# Reading an antibody interface, one mutant at a time

The target is an RNA-binding protein from a Planctomycetota bacterium, or possibly one domain of it: MAGSNEISRRDGLTLAQAVKAAGLAETGGQGKFIIREGQIRVNGVPETKPGAQLKVGDRIAMDGEPEWIVTE

The starting binder is an antibody Fv, numbered sequentially along each chain: VH: EVQLVESGGGLVQPGGSLRLSCAASGFTSSKAEMHWVRQAPGKGLEWVAGIFLSSGRTYYADSVKGRFTISADTSKNTAYLQMNSLRAEDTAVYYCAREDIESGDGMAYWGQGTLVTVSS VL: DIQMTQSPSSLSASVGDRVTITCRASQDINNYLAWYQQKPGKAPKLLISWADSLQSGVPSRFSGSGSGTDFTLTISSLQPEDFATYYCQQNLDLPLTFGQGTKVEIK

Structure prediction before any mutation:
Amino acid sequence: MAGSNEISRRDGLTLAQAVKAAGLAETGGQGKFIIREGQIRVNGVPETKPGAQLKVGDRIAMDGEPEWIVTE
Amino acid sequence: EVQLVESGGGLVQPGGSLRLSCAASGFTSSKAEMHWVRQAPGKGLEWVAGIFLSSGRTYYADSVKGRFTISADTSKNTAYLQMNSLRAEDTAVYYCAREDIESGDGMAYWGQGTLVTVSS
Amino acid sequence: DIQMTQSPSSLSASVGDRVTITCRASQDINNYLAWYQQKPGKAPKLLISWADSLQSGVPSRFSGSGSGTDFTLTISSLQPEDFATYYCQQNLDLPLTFGQGTKVEIK
Repeated sequence: MAGSNEISRRDGLTLAQAVKAAGLAETGGQGKFIIREGQIRVNGVPETKPGAQLKVGDRIAMDGEPEWIVTE
Repeated sequence: EVQLVESGGGLVQPGGSLRLSCAASGFTSSKAEMHWVRQAPGKGLEWVAGIFLSSGRTYYADSVKGRFTISADTSKNTAYLQMNSLRAEDTAVYYCAREDIESGDGMAYWGQGTLVTVSS
Repeated sequence: DIQMTQSPSSLSASVGDRVTITCRASQDINNYLAWYQQKPGKAPKLLISWADSLQSGVPSRFSGSGSGTDFTLTISSLQPEDFATYYCQQNLDLPLTFGQGTKVEIK
């Protein structure tokens, strides 16, 4: 059993950083693009700003991928 | 090499309309963002509008929202800016620019610009 | 929206000088920062992406540094062809936003 899909917030975490850390995009450029295009949901709502600051407990989702949770 | 050429600028009265075109040549794909960036005489650069070529999703600066429409015809490798209800403060050189998605490097390709003058 | 502030607005320098231009973002943009050079009557030219990655064909005297909110463009030894206006641009969120520009002039 793999561990939970968790991403540490630490000193701060943007959606772009989280998408890269979760492996939801192959490149940093691709990650920025898929967010701006609306393919990423935060707490069930599309978030189009790659610079959006995430908080502990936020849930990040993309169709066809496991959900990720922000922890600290 | 990717080359961008703008056209359609000119002199227009306030309240008028213009349609700018940005023709791309060279090896291009739909994996890009196209942008319009303007520069008023003696001023800095201002982003105006963007379009995601793969999805057709569009975005606008607040200063032009509701008046300008960006579009693209990927079969012709051309982006457009329809400018309606033009105002004197829209006077600027309008550049089209392209950012490739894979690199995310920013706007690596720019056209030469086309001048739009809005004056009575 | 993310606001970008450049300093200085202009500077005078001689050939061979070390030139430093700073750029500050109103919020954390990580390394999503580009630098452009623009000469009179010409389109901007992308110099640096990702805060510190030199574009192909850009001379090595140009360098970028910084992360988060504070960024620097450095020209280690100014050349005659470097007299131009330089813009930083955050490439993280729409609307894309530019600094107001820094004009580098001949002393």

The site combines a helical surface, carrying target K32, F33, R36 and E37, with a loop stretch from T48 to A52. The heavy-chain CDRs address the helix, while light-chain CDR-L3 spans helix and loop. Every structure and outcome here comes from computation, not experiment.

## 1. Light-chain N91D

Per the model, light-chain N91D probably leaves recognition of the target intact. This CDR-L3 residue keeps its backbone hydrogen bonds to target K32 and R36, and its new carboxylate forms salt bridges with both. Heavy-chain S55 loses its hydrogen bond to target E37, which may offset the gain. The starting design remains the current lead.

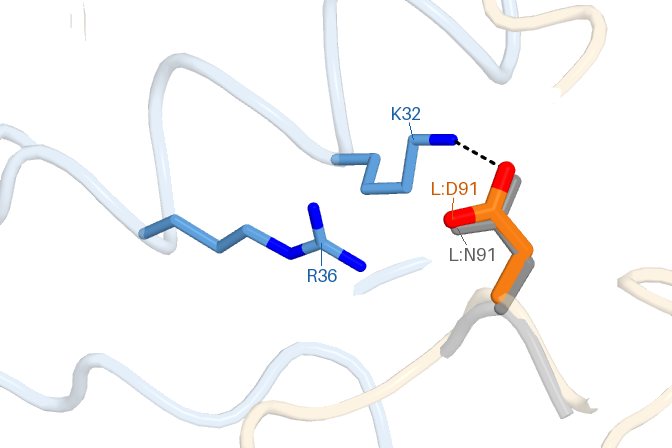
Light-chain N91D beside target K32 and R36, with the old side chain gray, the new one orange and target residues blue. These views use one predicted model apiece and draw its polar contacts as dashes; the discussion ignores those that don't recur across predictions.

## 2. Heavy-chain S55Y and R57K

Modelling places heavy-chain S55Y with R57K, both in CDR-H2, level with the current lead. Y55 trades a hydrogen bond to target E37 for packing against F33 and E37, and K57 adds a bond to the target R36 backbone. Heavy-chain S54 also loses its bond to E37. Gains and losses seem to cancel, and neither change is kept.

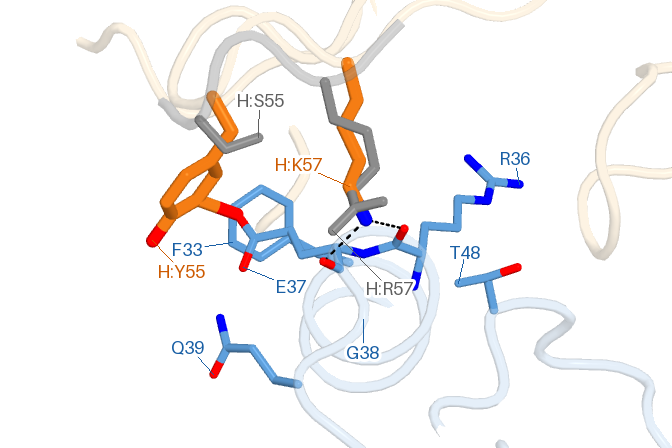
Heavy-chain S55Y and R57K near target F33, R36 and E37.

## 3. Light-chain L92F

With light-chain L92F, the target is predicted to find a looser partner. L92 rests against target P50 and G51 and hydrogen-bonds to R36 through its backbone. The mutant cannot be placed reliably, so crowding by the larger ring is only a guess. Leucine stays.

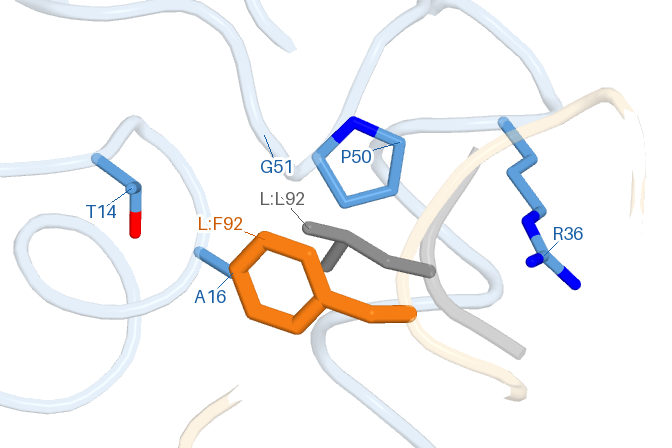
Light-chain L92F near target R36, P50 and G51.

## 4. Heavy-chain F52V and light-chain N91D

Heavy-chain F52V with light-chain N91D, against the current lead: the predicted advantage goes to the mutant. In CDR-H2, F52 lies against target F33 and R36, whereas the smaller valine meets R36 and E37. D91 again pairs with target K32 and R36. Heavy-chain R57 gains packing on target G38 and T48, although S55 loses its bond to E37.

Since N91D alone ties, valine appears to contribute, by itself or with the aspartate, perhaps by letting the loop settle closer. Both changes enter the current lead.

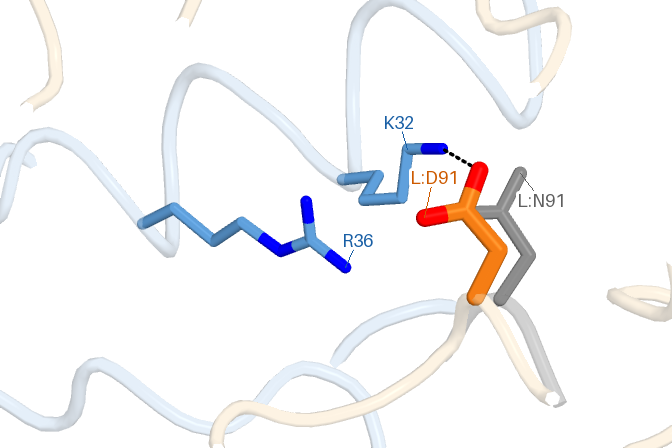
Light-chain N91D with target K32 and R36.

## 5. Light-chain D93E

The predicted effect of light-chain D93E on binding is negative. Like aspartate, glutamate in this CDR-L3 position lies against target K49 and hydrogen-bonds to the G51 backbone. It adds packing on G51, but heavy-chain R57 loses touch with target G38. The extra methylene may shift the fit, and the change is dropped.

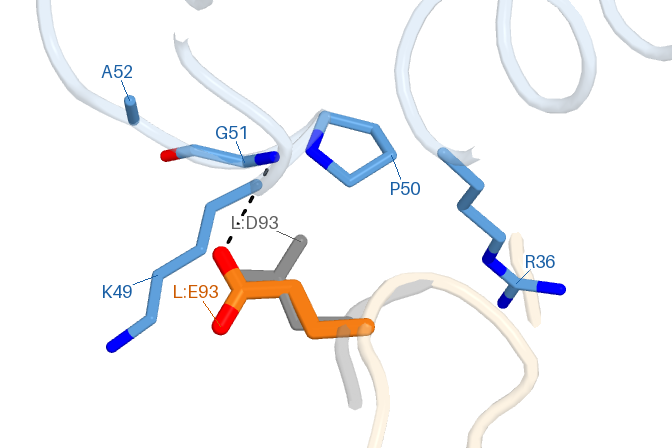
Light-chain D93E beside target K49 and G51.

## 6. Light-chain L94F

The model suggests that light-chain L94F enhances recognition. Both side chains lie against target R36, but the mutant also restores a backbone hydrogen bond to target K49, present at the start and missing from the current lead. An aromatic face plausibly suits arginine's flat, charged end better than leucine does. F94 is carried forward.

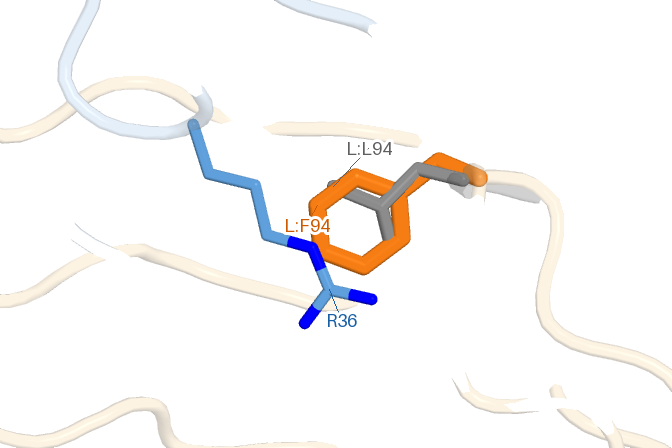
Light-chain L94F against target R36.

## 7. Light-chain N30I and L92V

Light-chain N30I with L92V is computed to fall far below the current lead. In CDR-L1, residue 30 moves from grazing target Q17 to packing on T14. The shorter V92 holds target P50 but loses G51. The bond from light-chain F94 to target K49 also disappears, as does heavy-chain R57's contact with G38. A loosened CDR-L3 is plausible, but the two changes cannot be separated, and both are discarded.

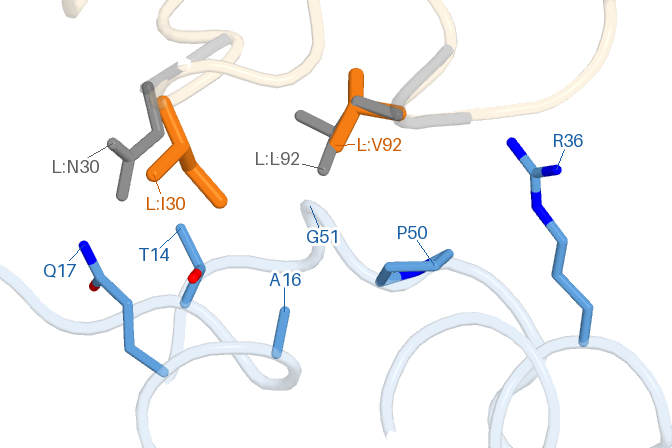
Light-chain N30I and L92V near target T14, Q17, P50 and G51.

## 8. Heavy-chain G104L and light-chain L92E

If heavy-chain G104L and light-chain L92E are introduced, the target is expected to find a much looser partner. G104 in CDR-H3 hydrogen-bonds to target K32 through its backbone, and L92 covers target P50 and G51. No dependable structure emerges for the mutant. Either bulk replacing glycine or charge on a nonpolar patch could be responsible, and neither is kept.

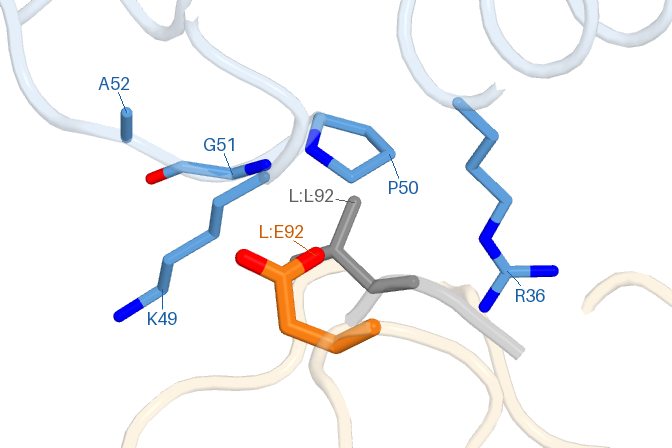
Light-chain L92E near target R36, P50 and G51.

## 9. Light-chain D93S

Light-chain D93S versus the current lead: a large predicted advantage to the lead. Serine is uncharged and may be too short to reproduce aspartate's contacts with target K49 and G51. The mutant's position on the target is uncertain, so this remains conjecture. Aspartate stays.

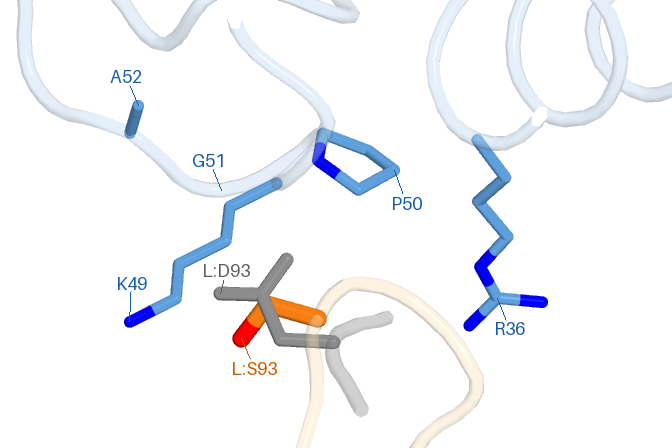
Light-chain D93S near target K49 and G51.

## 10. Light-chain F94Y

The computed effect of light-chain F94Y is unfavorable. Tyrosine preserves both the packing on target R36 and the backbone bond to K49, so the contacts do not explain the loss. Its hydroxyl may give up water without finding a partner. F94 is retained.

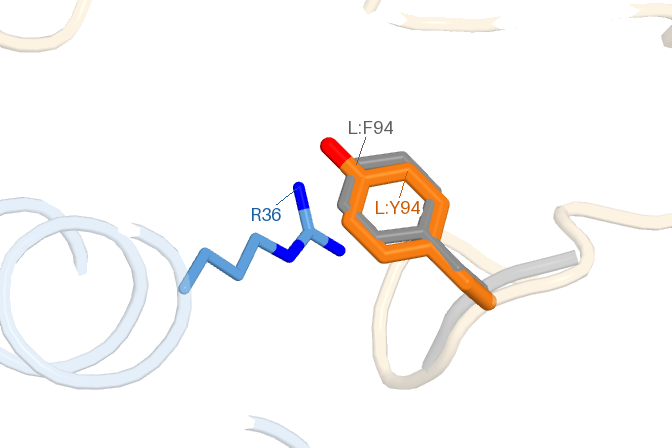
Light-chain F94Y against target R36.

## 11. Light-chain D93N

According to the model, light-chain D93N probably impairs recognition. Asparagine keeps the contacts with target K49 and G51, but neighboring light-chain F94 loses its backbone bond to K49. With size nearly unchanged, the result suggests that negative charge helps beside this lysine. The change is set aside.

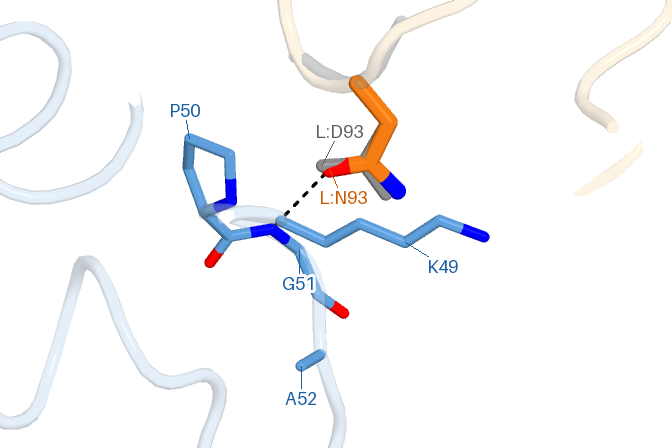
Light-chain D93N beside target K49 and G51.

## 12. Heavy-chain I101G

Modelling puts heavy-chain I101G far above the current lead. The CDR-H3 isoleucine presses on target Q30 and F33, while glycine only brushes G29, Q30 and F33. The gains appear elsewhere in the heavy chain: K31 packs on target F33, S55 bonds to the E37 backbone, and E99 adds a salt bridge with R36.

Removing bulk, or freeing the loop, may let the surrounding residues seat better. A side chain that makes contacts can still be in the way. This mutant becomes the current lead.

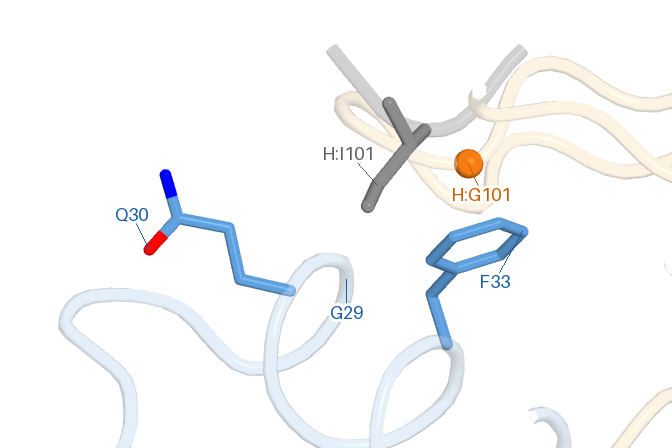
Heavy-chain I101G near target G29, Q30 and F33.

## 13. Light-chain N30L

With light-chain N30L, the target is predicted to find an essentially unchanged partner. Leucine turns a glancing contact with target Q17 into packing, while light-chain D91 loses its backbone bond to target K32. Extra packing at this edge seems to buy little, and N30 stays.

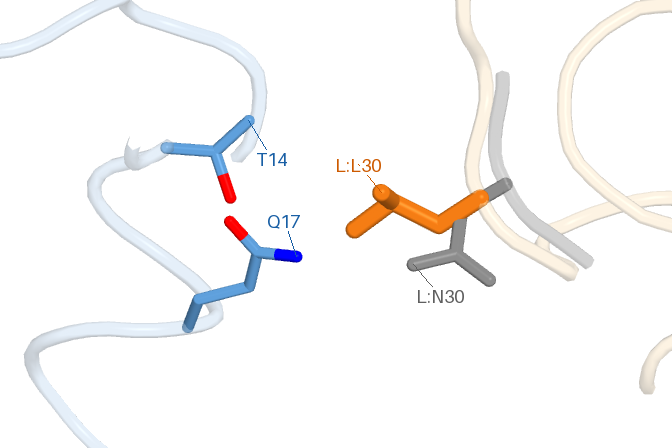
Light-chain N30L near target T14 and Q17.

## 14. Heavy-chain R57M and Y59V

Heavy-chain R57M with Y59V, against the current lead: the modelled advantage lies with the lead. R57 and Y59 hydrogen-bond to the backbone of target E37 and R36, respectively, and neither replacement side chain can do so. M57 retains only target T48, V59 makes no lasting contact, and heavy-chain S55 loses its bond to E37. Stripping this polar network probably explains the loss, and both changes are dropped.

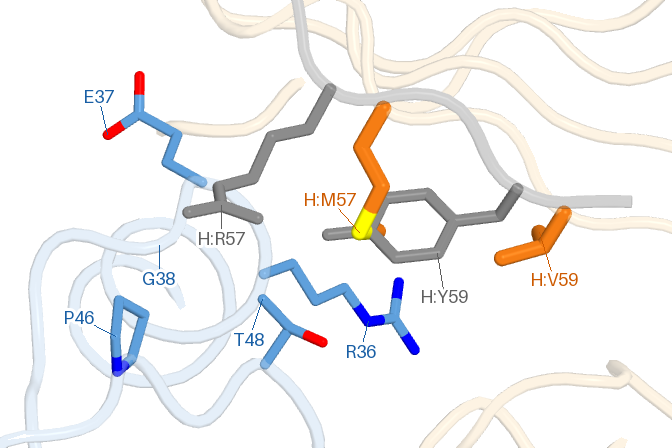
Heavy-chain R57M and Y59V near target R36, E37 and T48.

## 15. Heavy-chain R57Y

The predicted effect of heavy-chain R57Y is neutral. Tyrosine gives up arginine's contacts with target E37 but still covers G38 and T48. That hydrogen bond therefore seems dispensable, which points to Y59V or methionine's poorer coverage in the preceding mutant. The current lead is unchanged.

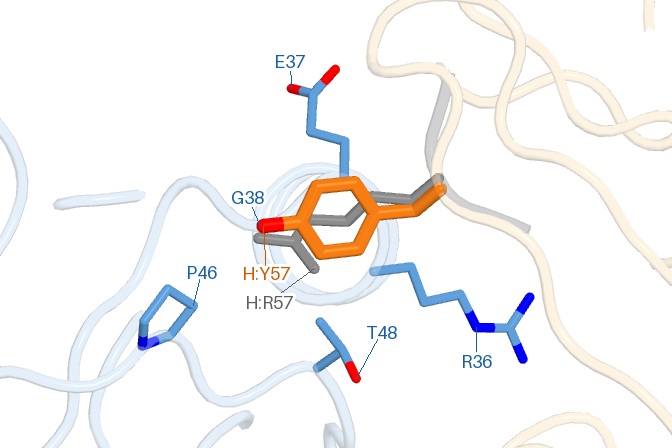
Heavy-chain R57Y near target E37, G38 and T48.

## 16. Light-chain D93Y

Per the model, light-chain D93Y probably impairs recognition severely. Tyrosine packs on target G51 and hydrogen-bonds to Q53, but gives up K49 and the G51 backbone bond. Heavy-chain E33 loses packing on target R36, E99 loses its salt bridge there, and light-chain D91 trades a backbone bond to K32 for packing. The ring seems to disturb the central network, and D93 stays.

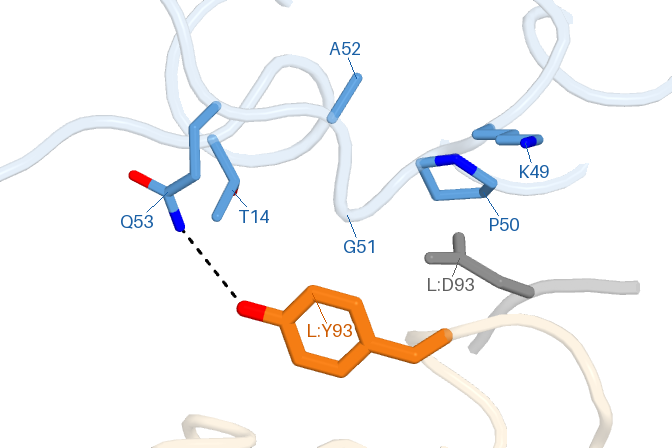
Light-chain D93Y near target K49, G51 and Q53.

## What this target wants

The best design comes from mutant 12 and carries heavy-chain F52V and I101G with light-chain N91D and L94F: VH: EVQLVESGGGLVQPGGSLRLSCAASGFTSSKAEMHWVRQAPGKGLEWVAGIVLSSGRTYYADSVKGRFTISADTSKNTAYLQMNSLRAEDTAVYYCAREDGESGDGMAYWGQGTLVTVSS VL: DIQMTQSPSSLSASVGDRVTITCRASQDINNYLAWYQQKPGKAPKLLISWADSLQSGVPSRFSGSGSGTDFTLTISSLQPEDFATYYCQQDLDFPLTFGQGTKVEIK

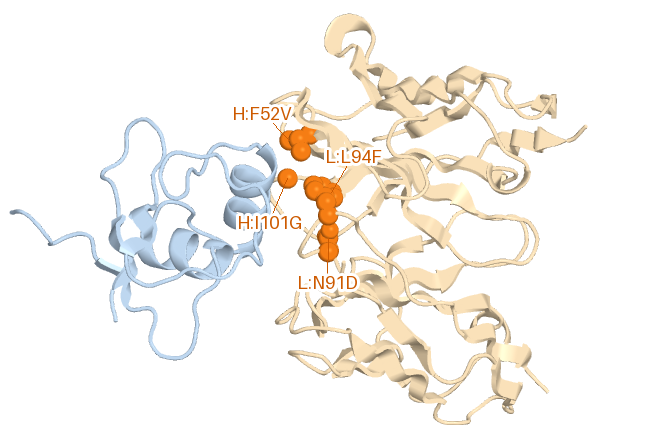
The final complex, with the target pale blue, the binder pale orange and side chains that differ from the start as orange spheres.

Its interface is modelled with confidence, and its predicted binding is far better than that of the starting design.

The predictions favor carboxylates around target K32 and R36, supplied by heavy-chain E33 and E99 and light-chain D91, although adding the last is not enough alone. They also favor phenylalanine at light-chain 94, against R36, over leucine or tyrosine.

Near target F33, the preference is for less bulk: glycine at heavy-chain 101 and, at least alongside light-chain D91, valine at heavy-chain 52. Heavy-chain 57 accepts arginine or tyrosine over target G38 and T48. Heavy-chain Y59 and G104 seem worth keeping, though neither is tested alone.

The target's K49–G51 loop appears least forgiving. It favors a short, negatively charged aspartate at light-chain 93 and leucine at light-chain 92. The predictions argue against lengthening, shortening or neutralizing that aspartate, and every mutant that replaces the leucine fares worse.